# Tuning a nanobody against a Microviridae nonstructural protein

The target is a nonstructural protein from an unclassified member of the Microviridae, and this sequence may be just one domain of it.

Target sequence: MIKNIYSVFDKRAQLFCAPFYSVNDQTALRDFTRAANDKDSDINRYSLDYSLYYIGSFDDESGHISTDVQRRHVADAFQLVAPPEVRENALSDDPPIQPRAFG

Starting nanobody (VHH): QVQLQESGGGLVQAGGSLRLSCAASGHIDDDYIFGWFRQAPGKEREFVGAILLLNDSPSYADSVKDRFTISRDNAKNTVYLEMNNLKPEDTAVYYCAARSIFNLTSDPSKWYQYWGQGTQVTVSS

In silico complex, binder last:
């Protein structure tokens, strides 16, 4: 079975968080929305800094991980919370097409 | 596809309480965010608060935090705005709005897909 792999990019740290599996973009988006609306989370507190990405797949029969599909932006956290005020510069900060990786 | 109707507005004395209801019709599930907005005459519409139906997680503008509460009933078709300790500054038309979490946009003006017609709240001094 192929399992889809997602991760949350932290724009301030320029790092991807620990990856997780989800069935598809909709199920990953539900989990990300829940995290973005958790008042105790950094994703809620700093919703301008977090984005959800699809980053690859895992085949549980072969043990292979595939990353030959380009990393794909799914959503920004600020799209999933009701902002208390409008901020003009919040909507223009996209990560680069190629990831910034440490290692 | 989704229609929203606010109710429960009216005239109330300062310091009083009022509960607004937003009744939704059409296809609604837990994958929605409901928002409350208000607009006083001559002013721009402002965010009051919202609730994520997936986990009943509310959020509030700083100006109404600790005075207003957003909740919903277990039937998932009605969202409430409980307003306490009302002030004359709270006088406005209050709007309910809704958005599917799957309808993503970068345009703030299109953040909410569905809007009610509004209900007037007037707080007398």
């Amino acid at each position: 079975m192929i399992k889809n792999i997602y991760s949350v990019f932290d724009k301030r740290a320029q790092l991807f968080c620990a990856p997780f599996y989800s069935v598809n973009d909709q199920t990953a988006l539900r989990d990300f929305t829940r995290a973005a609306n958790d008042k105790d989370s950094d994703i809620n507190r700093y919703s301008l800094d977090y984005s959800l990405y699809y980053i690859g797949s895992f085949d549980d029969e072969s043990g292979h991980i595939s990353t030959d599909v380009q990393r794909r932006h799914v959503a920004d956290a600020f799209q999933l919370v009701a902002p208390p005020e409008v901020r003009e510069n919040a909507l223009s900060d996209d990560p680069p097409i190629q990831p910034r990786a440490f290692g | 596809q989704v229609q929203l109707q606010e109710s429960g507005g009216g005239l109330v004395q300062a310091g009083g309480s009022l509960r607004l209801s937003c009744a939704a019709s059409g296809h609604i599930d837990d994958d929605y965010i409901f928002g409350w907005f208000r607009q006083a005459p001559g002013k721009e519409r402002e965010f009051v608060g919202a609730i994520l139906l997936l986990n009943d997680s509310p959020s509030y503008a700083d100006s109404v935090k600790d005075r207003f509460t957003i909740s919903r009933d277990n039937a998932k078709n009605t969202v409430y705005l409980e307003m306490n300790n009302l002030k004359p500054e709270d006088t406005a038309v209050y709007y309910c709005a809704a958005r599917s979490i799957f309808n993503l946009t970068s345009d703030p003006s299109k953040w909410y897909q569905y809007w009610g017609q509004g209900t007037q709240v007037t707080v007398s001094s």

Numbering runs sequentially along each chain, with no antibody scheme. Every structure and change in binding here is computed, not measured.

The nanobody starts out across two helical stretches of the target. On the first, binder D31 (CDR1) forms a salt bridge with target R30, while L52 and L54 (CDR2) and I101 and F102 (CDR3) cover target Q26, L29, R30, T33 and N37. Binder S57 hydrogen bonds to the backbone of target N37.

Around the second, binder T105 and W111 hydrogen bond to target Q79, and I33 touches target L80. Nearby, binder L104 rests on target A75, and framework F47 and CDR3's Y112 meet the target loop at A82. Each trial is compared with the best design so far, called the working design.

## Trial 1: F to A at position 102, T to G at 105, W to Y at 111

Predicted binding is sharply reduced, and the variant has no reliable pose. The mutations remove the ring lying on target Q26, L29 and R30, shrink the one on F78 and Q79, and add flexibility to CDR3. Any of these could be responsible.

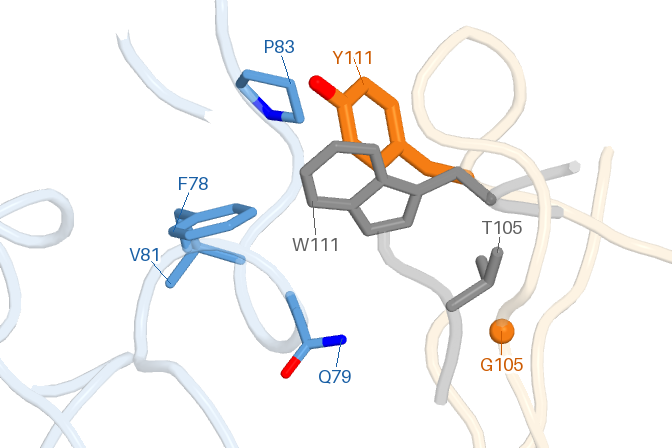
W to Y at 111 and T to G at 105, overlaid on the earlier pose near target F78, Q79 and P83, with old side chains gray, new ones orange and target residues blue. Throughout, dashed lines are the polar contacts of just the one model drawn; the description keeps to bonds found in a majority of the models.

## Trial 2: D to N at position 31, I to V at 101

This pair ranks far lower, and its placement is uncertain. Asparagine lacks the charge for a salt bridge to target R30, and valine offers less surface to R30 and T33. Both changes are conservative, but they fall on the same patch.

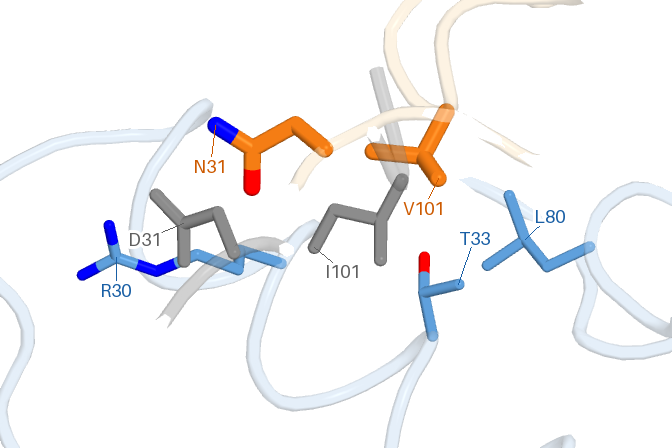
I to V at 101 and D to N at 31, beside target R30, T33 and L80.

## Trial 3: L to K at position 54, P to L at 58, L to P at 104

These mutations are predicted to impair binding severely, with no dependable docking. Lysine puts a positive charge where leucine lay against target R30, and proline constrains CDR3 near target A75. Binder P58 only grazes target K39, though replacing it could still reshape CDR2.

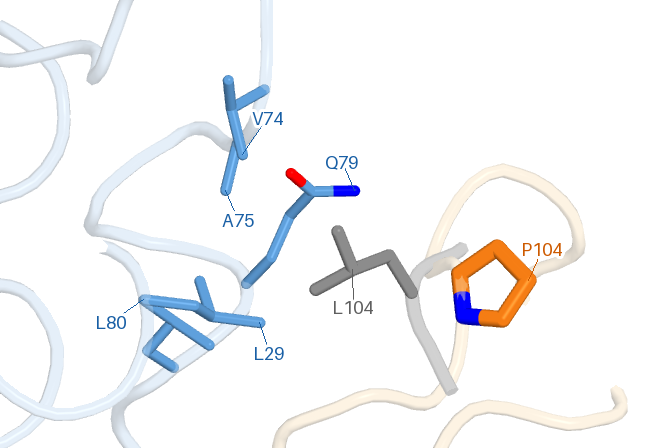
L to P at 104, overlaid on the earlier pose near target L29, A75 and Q79.

## Trial 4: F to Y at position 102, Y to M at 112

Predicted affinity rises, and this becomes the working design. Binder Y102 keeps a ring on target Q26 and L29 and adds a hydroxyl, plausibly useful on this partly polar surface. Yet packing is lost between 102 and target R30, 112 and target A82, and W111 and target F78. The contacts don't explain the gain, and neither mutation can be credited alone.

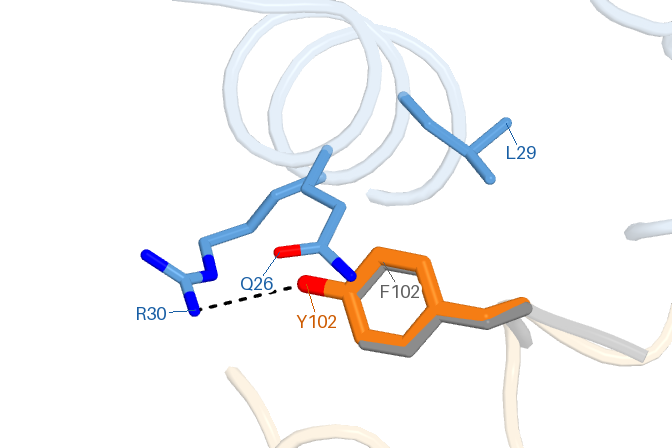
F to Y at 102, beside target Q26, L29 and R30.

## Trial 5: D to V at position 31, R to K at 99

The pair is expected to reduce affinity greatly, and no convincing pose emerges. Valine gives up the salt bridge to target R30. Lysine keeps the charge at 99, but may not reproduce the arginine's hydrogen bond to the backbone of target Q79.

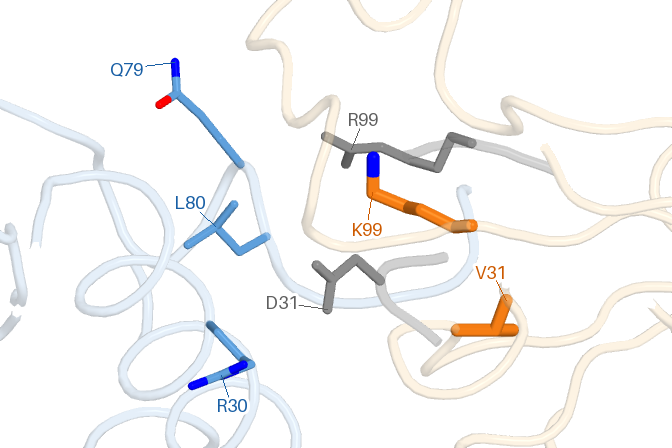
R to K at 99 and D to V at 31, near target R30, Q79 and L80.

## Trial 6: D to W at position 31

This single mutation is predicted to improve binding and is carried forward. The salt bridge gives way to tryptophan packing on target R30 and T33. An indole can cover much of an arginine side chain, which may be worth more than a charge pair that competes with water.

Elsewhere, binder I33 and I101 gain contact with target L80 and L29 respectively, and N55 hydrogen bonds to the backbone of target N37. Binder L54 leaves target R30, and W111 leaves target P84.

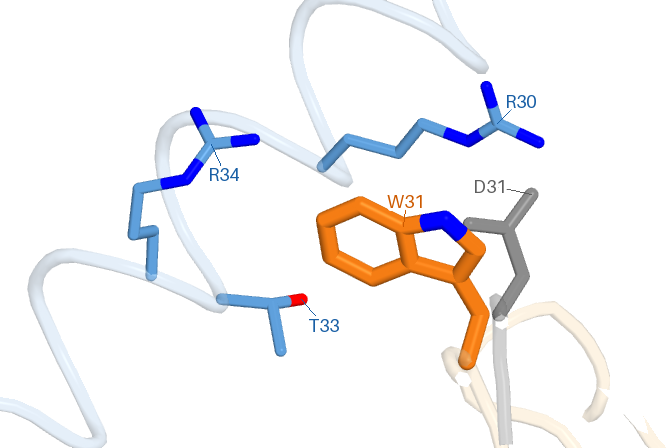
D to W at 31, beside target R30, T33 and R34.

## Trial 7: Y to L at position 102

Predicted affinity falls steeply, and the binder cannot be placed with confidence. In the working design, Y102 lies on target Q26 and L29 and hydrogen bonds to R30. Leucine is hydrophobic but has neither ring nor hydroxyl. Since phenylalanine supported a pose, the missing ring is the likelier problem.

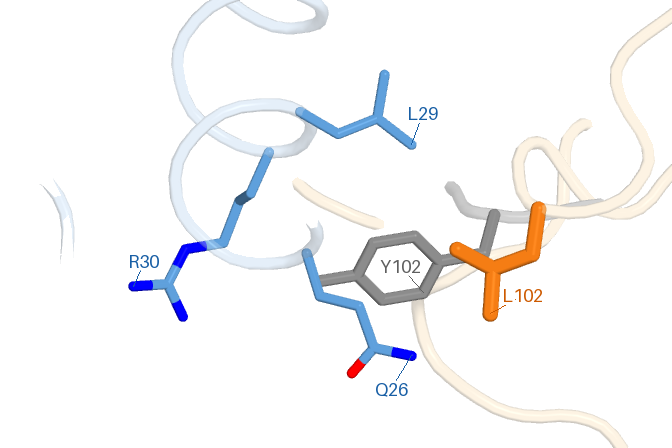
Y to L at 102, beside target Q26, L29 and R30.

## Trial 8: R to K at position 99, Y to R at 102

The variant ranks far lower and has no trustworthy pose. Arginine at 102 replaces the ring with a positive charge beside target R30, while lysine at 99 again puts the bond to target Q79 at risk. Their effects cannot be separated.

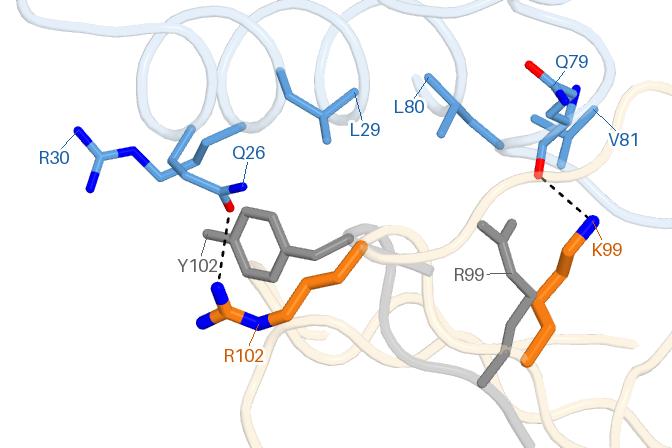
Y to R at 102 and R to K at 99, near target Q26, R30 and Q79.

## Trial 9: L to A at position 104, P to Q at 108

Predicted binding is much reduced. Binder L104 had packed on target A75 and Q79, and P108 on target P84. In their place come hydrogen bonds, from the A104 backbone to target Q79 and from Q108 to target H73.

The pose shifts, bringing binder A50 and S59 onto target A82, while F47 loses that contact and N55 and T105 lose their hydrogen bonds. The new contacts apparently don't repay the losses.

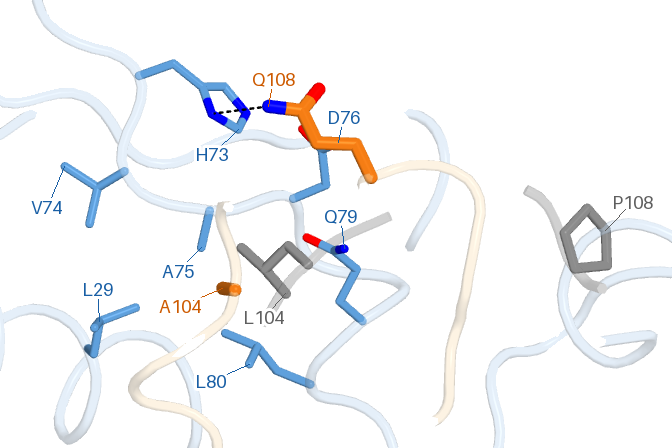
L to A at 104 and P to Q at 108, with the old binder overlaid on the new pose near target H73, A75 and Q79.

## Trial 10: Y to S at position 102

Serine is predicted to impair binding heavily, leaving the pose unresolved. It keeps a hydroxyl, but is probably too short to cover target Q26 and L29 or reach R30. Together with the leucine result, this points to the aromatic ring.

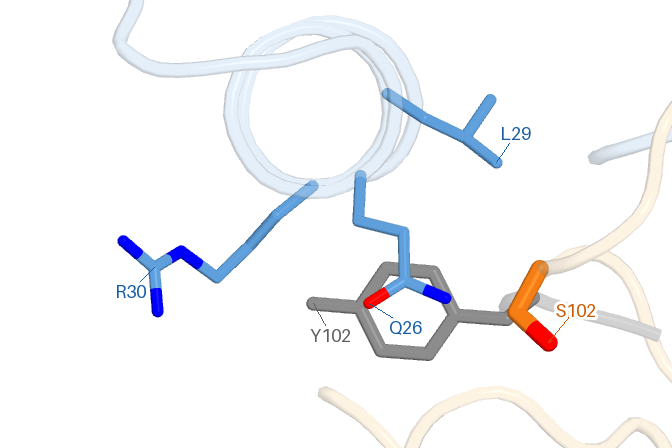
Y to S at 102, beside target Q26, L29 and R30.

## Trial 11: W to D at position 31, T to S at 105

Predicted affinity drops a long way. The salt bridge to target R30 returns in place of tryptophan's packing, and S105 keeps the backbone bond to target Q79. The pose moves: binder L54 and S57 gain packing, but N55, I101 and P108 lose contacts with target N37, L29 and P84 respectively. This fits trial 6, though the serine may contribute too.

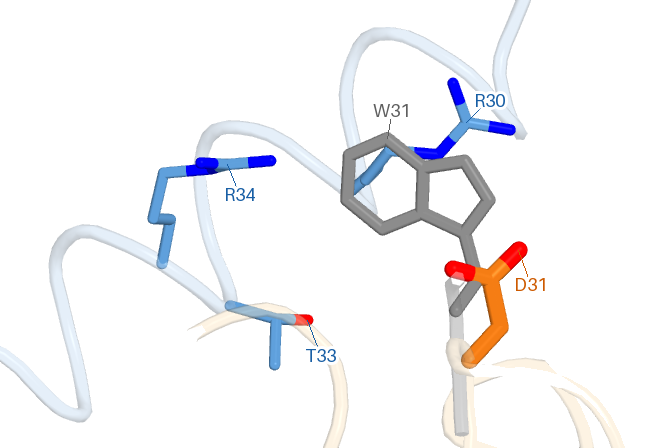
W to D at 31, beside target R30, T33 and R34.

## Trial 12: P to Y at position 108, W to F at 111

This combination ranks much lower. Binder Y108 trades target P84 for packing on F78 and Q79 and a hydrogen bond to D76. Binder F111 touches target Q79 and P84, but loses V81, A82, P83 and the bond to the Q79 backbone. Binder I101 also comes off target R30. Phenylalanine is smaller than tryptophan and lacks its ring NH, a plausible but unisolated cause.

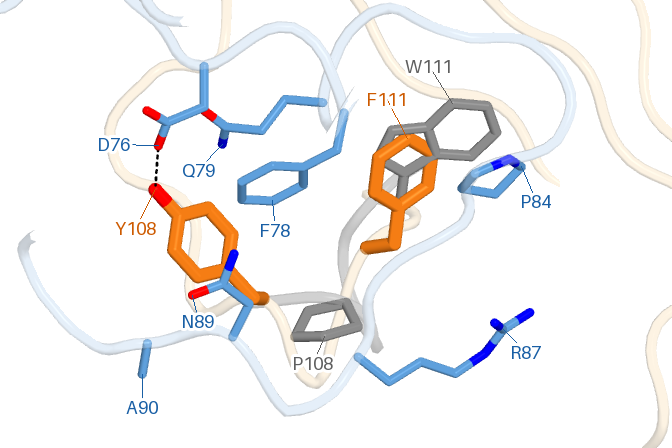
W to F at 111 and P to Y at 108, near target D76, F78, Q79 and P84.

## Trial 13: N to F at position 55

The mutation is expected to reduce affinity sharply, and no credible pose is found. Binder N55 had hydrogen bonded to the backbone of target N37. A phenyl ring cannot donate such a bond, and its bulk may crowd this polar spot or distort CDR2.

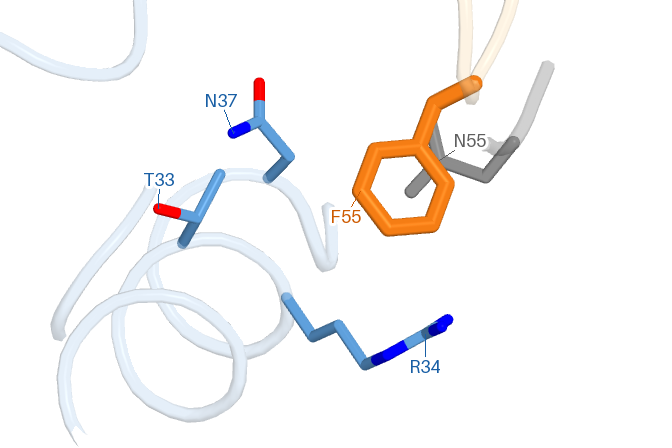
N to F at 55, beside target T33, R34 and N37.

## Trial 14: L to F at position 104

Predicted binding is reduced, though less drastically. The ring stays on target A75 and reaches L29, but loses Q79. Binder N55 loses its bond to target N37, and P108 leaves target P84, suggesting that the larger side chain disturbs the fit elsewhere.

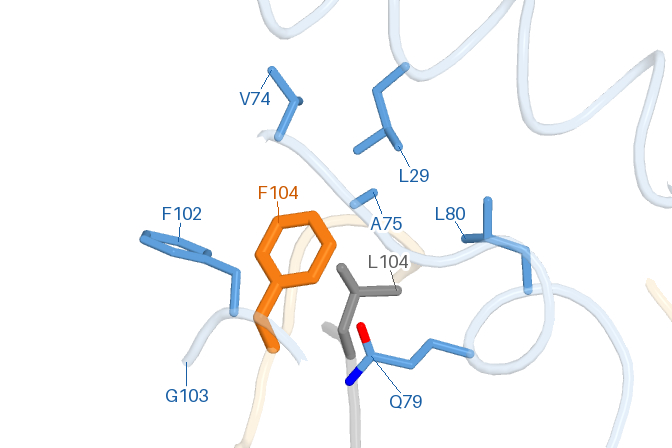
L to F at 104, among target L29, A75, Q79 and L80.

## Trial 15: S to G at position 57, R to Y at 99

Predicted affinity falls greatly, and the docking is unreliable. Glycine removes the side chain touching target K39, and tyrosine replaces the arginine bonded to the backbone of target Q79. As in the earlier trials at 99, a second mutation clouds the cause.

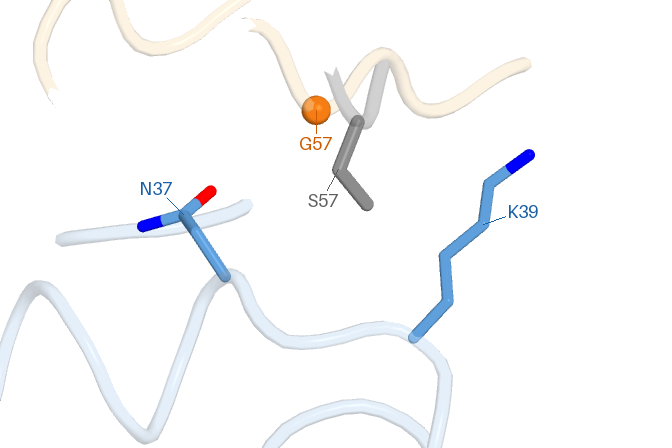
S to G at 57, overlaid on the earlier pose beside target N37 and K39.

## Trial 16: P to T at position 58, S to F at 109

The pair is expected to enhance affinity, and both mutations join the working design. Where proline only brushed target K39, T58 makes a backbone hydrogen bond to it, and binder S57 gains packing on target N37. Removing proline may let CDR2 settle closer. Neither residue at 109 makes a persistent target contact in this comparison, so its share is unknown.

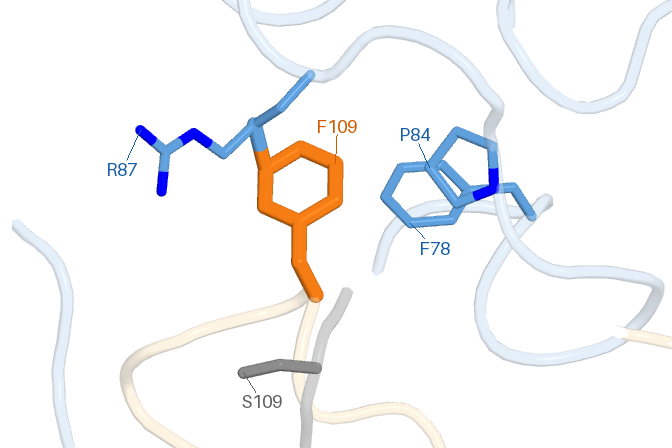
S to F at 109, with the old binder overlaid on the new pose near target F78, P84 and R87.

## Trial 17: S to N at position 57, N to Y at 103, M to V at 112

Predicted binding is improved, and all three mutations are kept. Binder S57 touched target N37 and bonded to its backbone; the longer N57 hydrogen bonds to N37 and packs on both N37 and K39. Positions 103 and 112 have no lasting target contact before or after.

The pose shifts, bringing framework F37 onto target P83 and adding packing between binder R99 and target Q79. Binder Y102, L104 and W111 lose packing on target R30, L29 and V81 respectively. No one mutation can claim the gain.

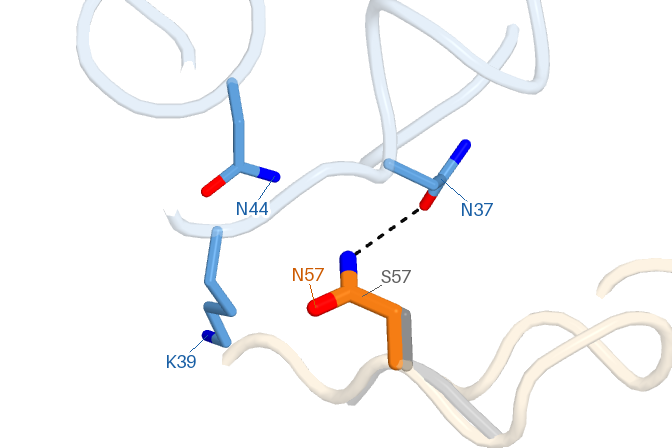
S to N at 57, beside target N37, K39 and N44.

## Trial 18: Y to N at position 102, L to W at 104, P to M at 108

The variant ranks far lower, with no well-defined pose. It removes the ring on target Q26 and L29, adds bulk at A75, and replaces the proline that now rests on target F78 and Q79. The first two changes echo earlier losses, but neither is isolated here.

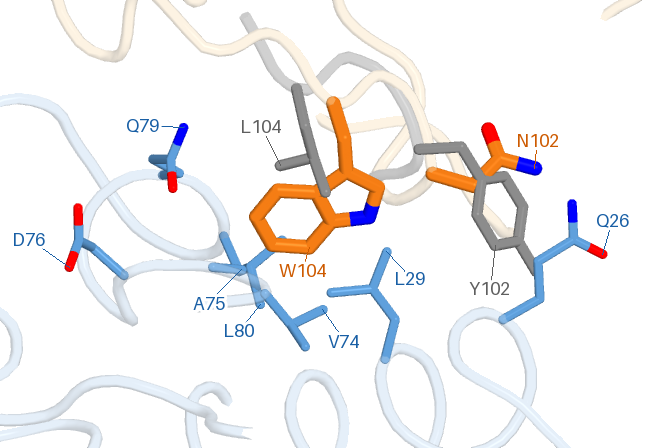
L to W at 104 and Y to N at 102, overlaid on the earlier pose near target Q26, L29 and A75.

## Trial 19: N to T at position 57

Predicted binding is essentially unchanged, so the working design keeps asparagine. Threonine still packs on target N37 and K39, and hydrogen bonds to the N37 backbone. Binder N55 loses its own bond to that backbone, which suggests that 57 can stand in for it.

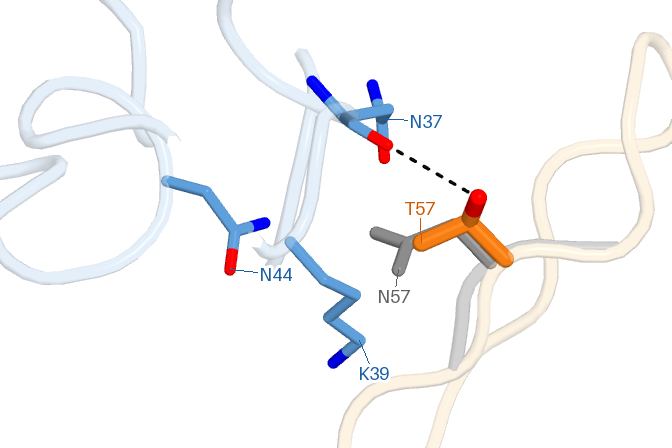
N to T at 57, beside target N37, K39 and N44.

## The final design

The best design overall comes from trial 17. It ranks far higher than the start and has a confidently predicted interface.

Final sequence: QVQLQESGGGLVQAGGSLRLSCAASGHIDDWYIFGWFRQAPGKEREFVGAILLLNDNTSYADSVKDRFTISRDNAKNTVYLEMNNLKPEDTAVYYCAARSIYYLTSDPFKWVQYWGQGTQVTVSS

It carries W31, N57, T58, Y102, Y103, F109 and V112. In this model, binder F109 does reach target F78, P84 and R87, and W31 extends to target R34.

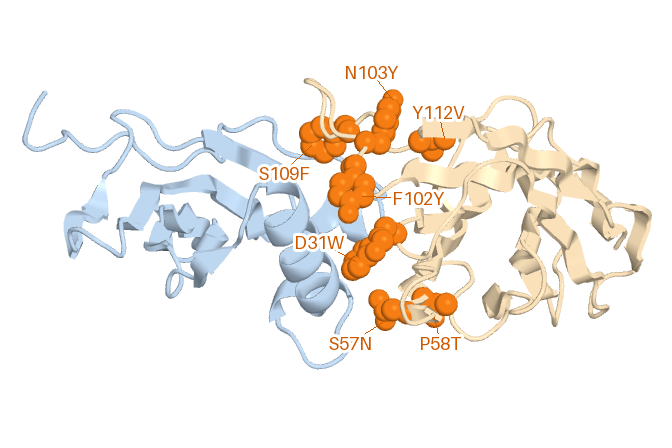
The whole final complex, with the target pale blue, the binder pale orange and side chains that differ from the start as orange spheres.

## What this target wants from a binder

The predictions favor aromatic cover on the target's helical surface from Q26 to R34. The clearest cases are tryptophan at binder 31, preferred over aspartate despite the lost salt bridge, and a ring at 102, where leucine and serine each cost heavily. Binder I101 adds nonpolar packing on the same surface.

Around target N37 and K39, they favor small polar side chains: asparagine at binder 55, and asparagine or threonine at 57. Threonine at 58 looks helpful, although it arrived with another mutation.

Along target A75 to P84, they favor leucine over phenylalanine at binder 104. They also favor keeping R99, P108 and W111, with R99 and W111 hydrogen bonding to the target backbone at Q79, though these positions were changed only in combinations. Binder F37, F47 and F109 complete the packing there.

The changes the predictions argue against most directly are losing the ring at 102 and putting phenylalanine at 55 or 104.